Mutating a minibinder against a MarR family regulator

The target was a MarR family winged helix-turn-helix transcriptional regulator from Gammaproteobacteria.

Target sequence: MVKILTKTHQSLLSHFGKIHRVIAKTLETRLSPIGITYQEMRIAGLLMGEQNMTQKALAEKLSVRAATLSIAISKLEAQGLVKRVQSKTDKRVNYLHITPNKKISKVDDILNALEADITRGIPKQDLQITSQVLTKIIDNLQAQQGAQL

Starting binder: SEIKKALRELFEEKSSDELRRIFRGFFRLRDMFADPDAPSPFGPFSPEEMDYYIDHPKEFMEALDKMD

Folding the sequences together gives this model.
Amino acid sequence: MVKILTKTHQSLLSHFGKIHRVIAKTLETRLSPIGITYQEMRIAGLLMGEQNMTQKALAEKLSVRAATLSIAISKLEAQGLVKRVQSKTDKRVNYLHITPNKKISKVDDILNALEADITRGIPKQDLQITSQVLTKIIDNLQAQQGAQL
Amino acid sequence: SEIKKALRELFEEKSSDELRRIFRGFFRLRDMFADPDAPSPFGPFSPEEMDYYIDHPKEFMEALDKMD
Repeated sequence: MVKILTKTHQSLLSHFGKIHRVIAKTLETRLSPIGITYQEMRIAGLLMGEQNMTQKALAEKLSVRAATLSIAISKLEAQGLVKRVQSKTDKRVNYLHITPNKKISKVDDILNALEADITRGIPKQDLQITSQVLTKIIDNLQAQQGAQL
Repeated sequence: SEIKKALRELFEEKSSDELRRIFRGFFRLRDMFADPDAPSPFGPFSPEEMDYYIDHPKEFMEALDKMD
């Protein structure tokens, strides 16, 4: 029987939402001194996962307007992290390519420090179990996406 | 290509420790935000292969020359 009154702070969905908000805010603050926003970091990560990402596809994945994305891409291009490449077969299409750049080591330093902060005081065995459980939860979510097609 | 040029310049200019931090950063971002099974835009090099090549730059340059 499903309880009518469930403490939202104890549910997994409540935890995921709160973790996302707090991490995003923390990263925005810590990335600011190196001139990268959290959204720009997300863009770099998404471009690491696809060789011919179009600006249209990326705007859809981020749920942002094309104009907003174009501003972020221009900034990343000026910083040497991204390059626009026009499609040879359709000149209306731009692909986005991530460019290897030393600035990512500063992003990595920030991520390492954040990882240390969020794991402080948690036994390594508990972190390993947590990682395994989160992987299973991700697998369950991905199976639902395929089953609902 | 510009990706090959950028990779060559990094391996020529940076120490193994610096390279490891740079590429760990890129692959971590892929793991956080993208499909981890997707091919790397830096060519066919997995994180494990890149970790090897960081300590074997001559072999890396040979592998780069084979990329197109």

All structures and binding effects described here were computed, not measured.

The first candidate was Leu29Met, in the binder's second helix, where the leucine lay against the target's Met41 and Val107. Grafting it onto the starting design, the initial template, left the predicted grip essentially unchanged. Methionine kept those neighbors and also reached the target's Ala44 and Ile104. This greasy patch seemed to accept either side chain, and the template kept its leucine.

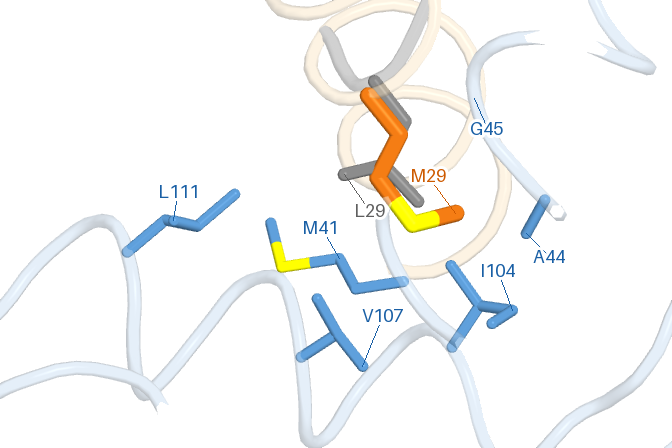
Leu29Met near the target's Met41, Ala44, Ile104 and Val107, with the old side chain gray, the new one orange and target residues blue. Only one of the repeated predictions is pictured each time, with dashes for its possible hydrogen bonds; some don't hold up in repeat predictions, and the text doesn't count them.

Next came Ile3Leu, in the first helix, where the isoleucine rested on the target's Pro100. Modelled binding dropped. Leucine found no lasting contact, and the binder's Leu7 and Lys14 came away from the target's Pro100 and Lys102. Moving the branch in the side chain probably changed how this helix settled against the target's loop.

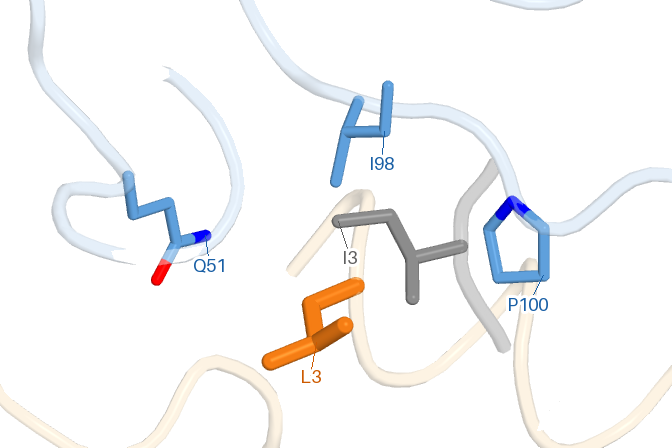
Ile3Leu with the target's Gln51, Ile98 and Pro100.

Ile22Val was then paired with Leu29Met. In the second helix, Ile22 touched the target's Lys102 and Ser105, and Leu29 its Met41 and Val107. The modelled complex appeared about as stable as the template's, and neither mutation was kept. Valine preserved the isoleucine's contacts and methionine again extended its reach, suggesting that position 22 could spare a carbon.

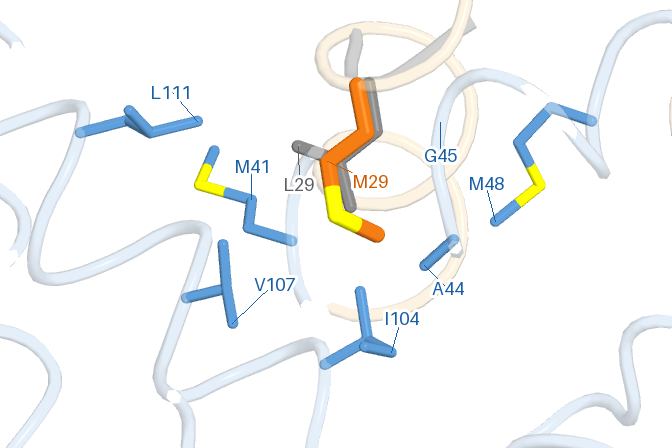
Leu29Met in the double mutant, with the target's Met41, Ala44, Ile104 and Val107.

Ile22Leu altered the same contact with the target's Lys102 and Ser105. It left the binder predicted to be weaker. Leucine shifted onto the target's Ile104 and made a backbone hydrogen bond with Ser105, but lost Lys102, as did the binder's Lys14. Isoleucine and valine both branch at the beta carbon, whereas leucine branches farther out, so shape was the likely issue.

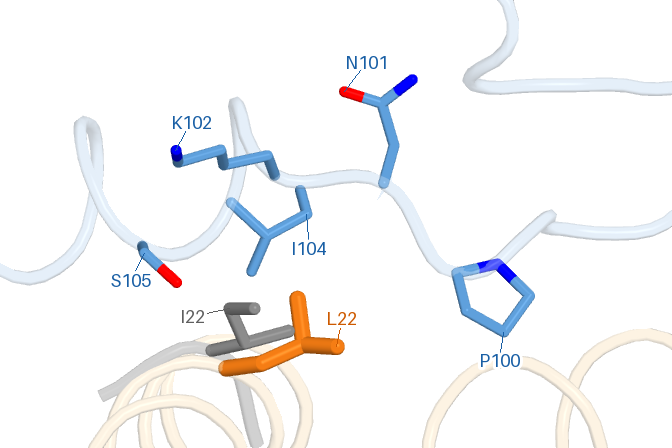
Ile22Leu with the target's Lys102, Ile104 and Ser105.

Pro41Ser changed a residue in the loop after the second helix that sat against the target's Met48 and Ile98. According to the structural model, binding was largely unaffected. Serine only grazed Met48, so the proline ring's contacts appeared dispensable. The template stayed as it was.

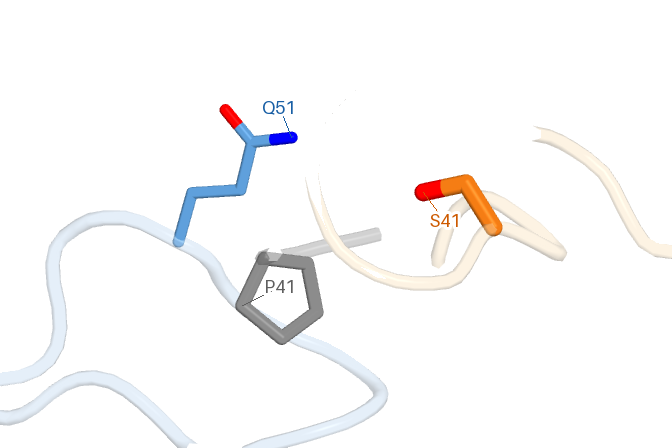
Pro41Ser near the target's Gln51, with the old binder laid onto the new pose.

The next candidate combined Arg24Glu and Pro39Lys. Arg24, in the second helix, formed a salt bridge with the target's Asp108, while Pro39, in the loop, brushed its Met48, Gly49 and Gln51. With both mutations, the binder was predicted to bind less tightly. Lys39 remained peripheral, but Glu24 put a negative charge beside Asp108, and a new salt bridge from the binder's Asp35 to the target's Lys61 did not compensate. The charge reversal was the likelier culprit, though neither mutation was tested alone.

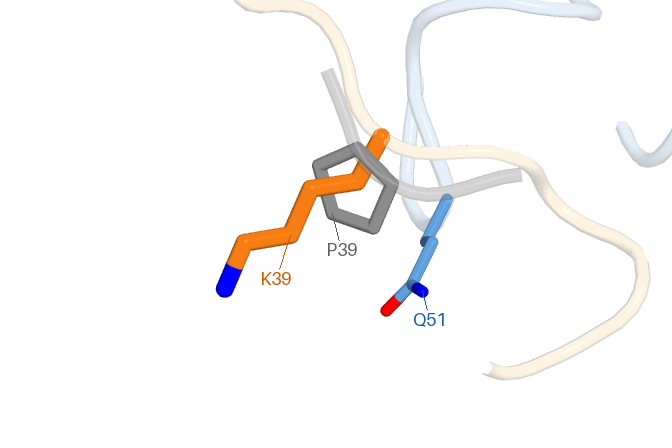
Pro39Lys with the target's Gln51.

Phe26Val replaced a ring in the second helix that spanned the target's Met48, Ile98, Pro100 and Ile104. Grafted onto the template, it made little difference to the computed grip and was not retained. Valine held only Met48 and Pro100, and the binder's Ala6 and Leu7 left Pro100. Neighbors may have made up the loss, since the binder's Leu29 gained the target's Met48 and Ile22 gained its Asn101.

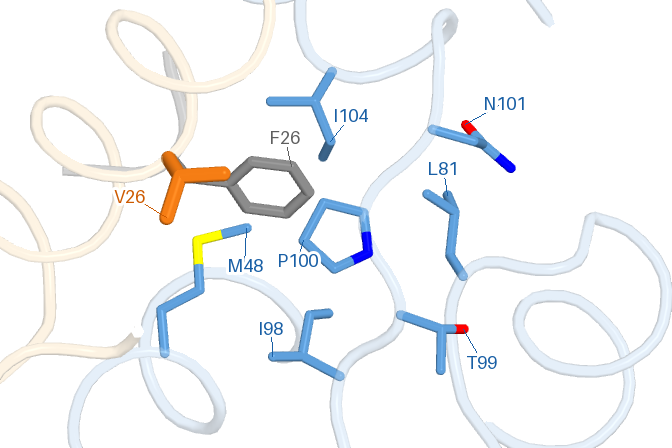
Phe26Val with the target's Met48, Ile98, Pro100 and Ile104.

Lys14Tyr lay in the loop between the first two helices, where the lysine pressed against the target's Lys102, positive charge beside positive charge. Predicted binding rose, and this candidate became the template. Tyrosine kept the contact with Lys102 without the charge. Relief of repulsion was the simplest explanation, perhaps helped by the ring lying along the target lysine's side chain.

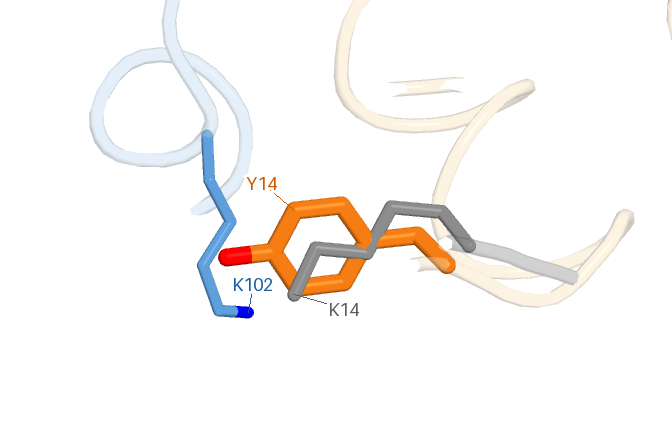
Lys14Tyr with the target's Lys102.

Phe33His changed a residue of the second helix that nestled among the target's Tyr38, Met41, Arg42 and Gly45. The modelled complex appeared less stable than the template's. Histidine retained Arg42 and Gly45 but lost Tyr38 and Met41. Glycine leaves a hollow on a helix surface, and the smaller, more polar ring probably covered this one less well.

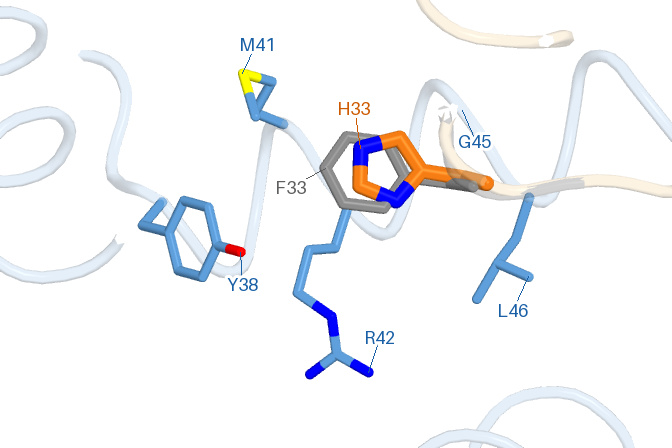
Phe33His with the target's Tyr38, Met41, Arg42 and Gly45.

Ile22Leu was tried on the Tyr14 template, in which the isoleucine touched the target's Lys102. It again gave a weaker binder in the prediction. Leucine traded Lys102 for the target's Asn101 and Ile104, with the same backbone hydrogen bond to Ser105. Seeing this on both backgrounds strengthened the case for a beta-branched side chain.

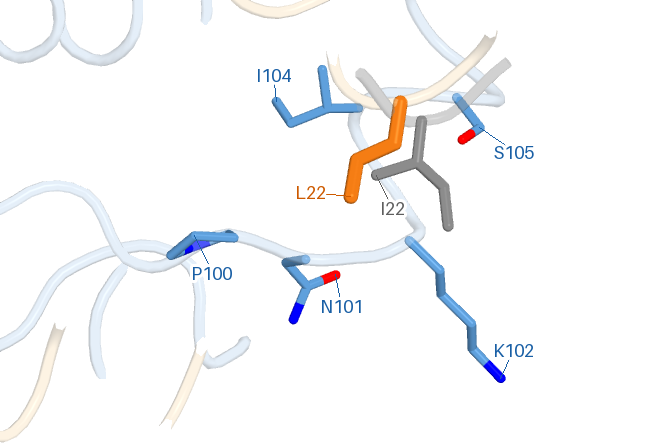
Ile22Leu with the target's Asn101, Lys102, Ile104 and Ser105.

Arg28Tyr came next, in the second helix. The arginine formed a salt bridge with the target's Asp108, lay along Leu111 and hydrogen-bonded to Asn112. According to the model, the mutation decreased binding sharply. Tyrosine kept Leu111 and found a hydrogen bond to the target's Glu115, but gave up Asp108 and Asn112. A neutral ring apparently could not replace a side chain offering charge, hydrogen bond donors and a greasy stem together.

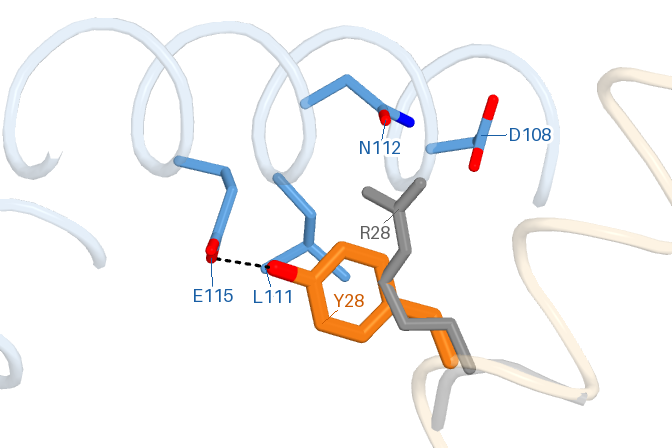
Arg28Tyr with the target's Asp108, Leu111, Asn112 and Glu115.

Phe33Met returned to the ring lodged among the target's Tyr38, Met41, Arg42 and Gly45. With it, the binder was predicted to bind far less tightly. Methionine touched Arg42, Gly45 and the target's Leu46 but, like histidine, lost Tyr38 and Met41. Hydrophobicity alone therefore seemed insufficient, and the site probably needed a broad, flat, nonpolar face.

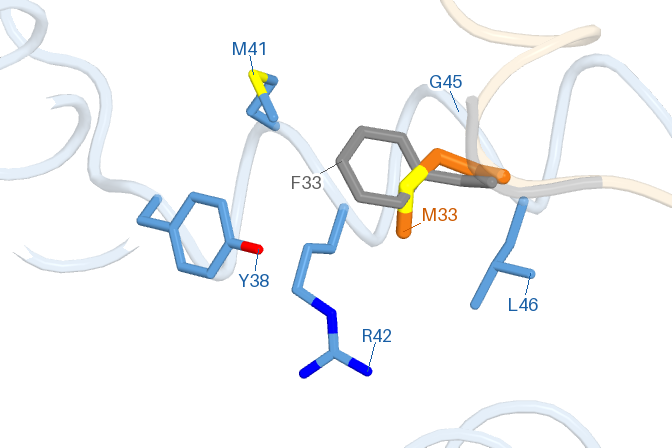
Phe33Met with the target's Tyr38, Met41, Arg42, Gly45 and Leu46.

Ala6Trp enlarged a residue of the first helix that touched the target's Pro100. Grafting it onto the template loosened the predicted grip. Tryptophan reached the target's Thr99 as well as Pro100, but the binder's Leu7 lost Pro100, Arg24 lay less closely against Asp108, and Phe27 left Met48. The bulky ring may have nudged the binder out of its seat.

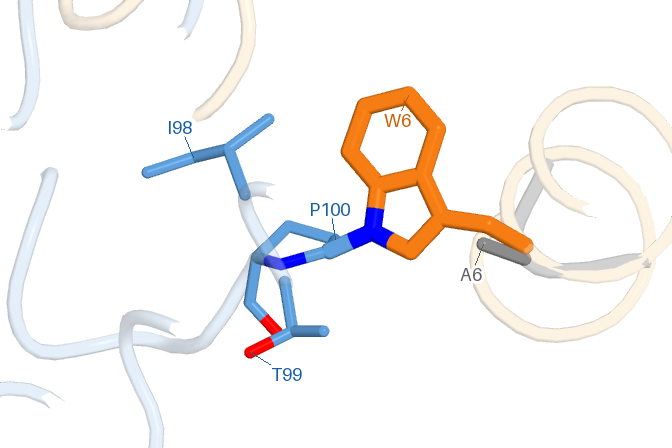
Ala6Trp with the target's Ile98, Thr99 and Pro100, the old binder laid onto the new pose.

Arg30Lys and Pro41Ala were made together. Arg30, in the second helix, leaned on the target's Met48, and Pro41, in the loop, on its Met48 and Ile98. Computed binding rose, and both mutations entered the template. Lys30 touched Met48 and the target's Gly49, while Ala41 stayed against Met48 and formed a backbone-to-backbone hydrogen bond with it. The binder's Glu2 also regained a salt bridge to the target's Lys83. Replacing proline frees a backbone NH, which may have helped, but serine had done that without benefit, and the credit could not be divided between the two mutations.

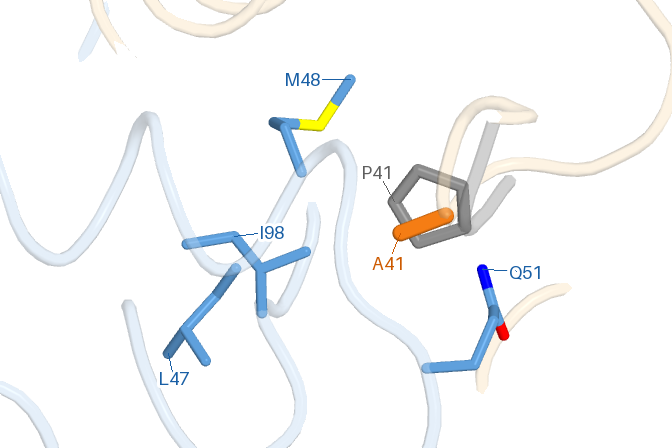
Pro41Ala with the target's Leu47, Met48, Gln51 and Ile98.

Leu29Met was tested on this template, where the leucine touched the target's Met41, Ile104 and Val107. The modelled complex appeared about as stable as before. Methionine added the target's Ala44, and the binder's Met32 reached Met41, but leucine presumably already filled the site adequately, and it stayed.

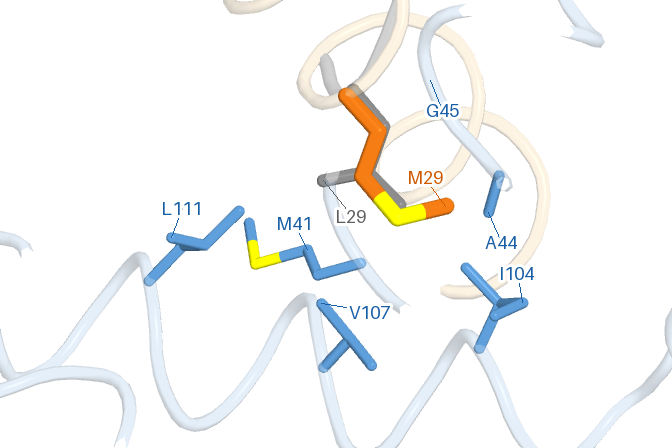
Leu29Met with the target's Met41, Ala44, Ile104 and Val107.

Another candidate joined Tyr14Asn to Leu29Met, changing the loop residue on the target's Lys102 and the leucine on its Met41, Ile104 and Val107. The pair left the binder about equally good in the prediction, so the template stood. Asparagine scarcely reached Lys102, though the binder's Leu10 moved against it, and methionine behaved as before. Since Leu29Met alone had been neutral, the earlier gain at position 14 probably owed more to losing the positive charge than to adding a ring.

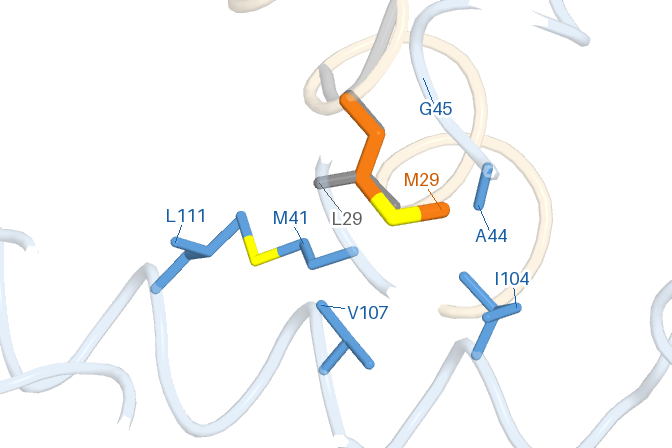
Leu29Met in the candidate also carrying Tyr14Asn, with the target's Met41, Ala44, Ile104 and Val107.

Ala6Ile replaced the first-helix alanine that rested on the target's Pro100. According to the structural model, it increased binding, and it was kept. Isoleucine settled on the target's Thr99 instead, while the binder's Glu2 lay closer against Lys83, Ile3 met Gln51, and Tyr14 gained Asn101. In exchange, the binder's Phe26 lost the target's Ile98 and Ile104, and Phe27 lost Met48. Tryptophan had also reached Thr99, so that contact alone did not explain the gain. A medium-sized side chain more likely let the helix reseat where a bulky one did not.

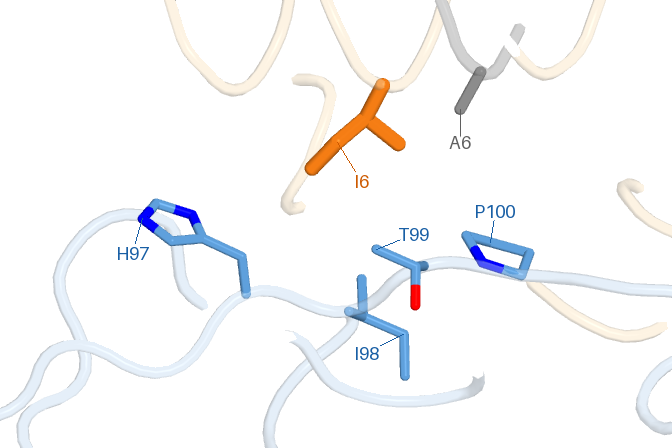
Ala6Ile with the target's His97, Ile98, Thr99 and Pro100.

The best design overall carried Ala6Ile, Lys14Tyr, Arg30Lys and Pro41Ala. It was predicted to bind far better than the starting binder, and its interface was modelled with confidence.

Final binder: SEIKKILRELFEEYSSDELRRIFRGFFRLKDMFADPDAPSAFGPFSPEEMDYYIDHPKEFMEALDKMD

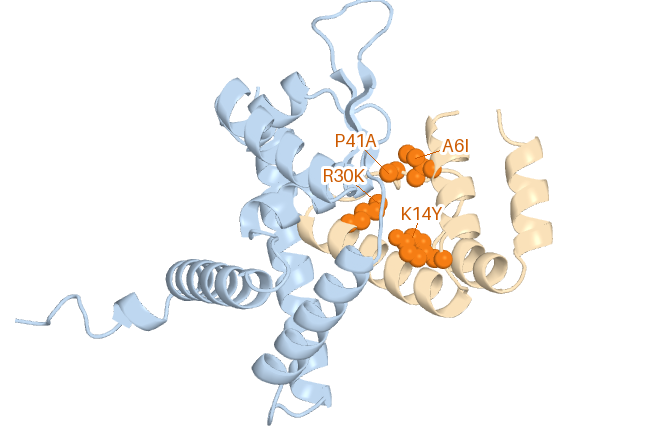
The whole final complex, with the target pale blue, the binder pale orange and the side chains that differ from the start as orange spheres.

The predictions favored a binder anchored by its second helix. The clearest needs were phenylalanine at position 33, against the target's Tyr38, Met41, Arg42 and Gly45, and arginine at 28, engaging its Asp108, Leu111 and Asn112. Arginine at 24 also suited Asp108, although that evidence came from a double mutant. Hydrophobic positions 26 and 29 were more forgiving, accepting phenylalanine or valine and leucine or methionine, respectively.

Around the target's loop from Thr99 to Lys102, the models preferred isoleucine at binder position 6, a beta-branched side chain at 22 and an uncharged one at 14. Isoleucine also did better than leucine at 3. Beside the target's Met48, they favored Lys30 and Ala41 as a pair.

The predictions argued against a positive residue at 14 facing the target's Lys102, leucine at 3 or 22, tryptophan at 6, and probably an acid facing the target's Asp108. Above all, they argued against giving up the binder's Arg28 or Phe33.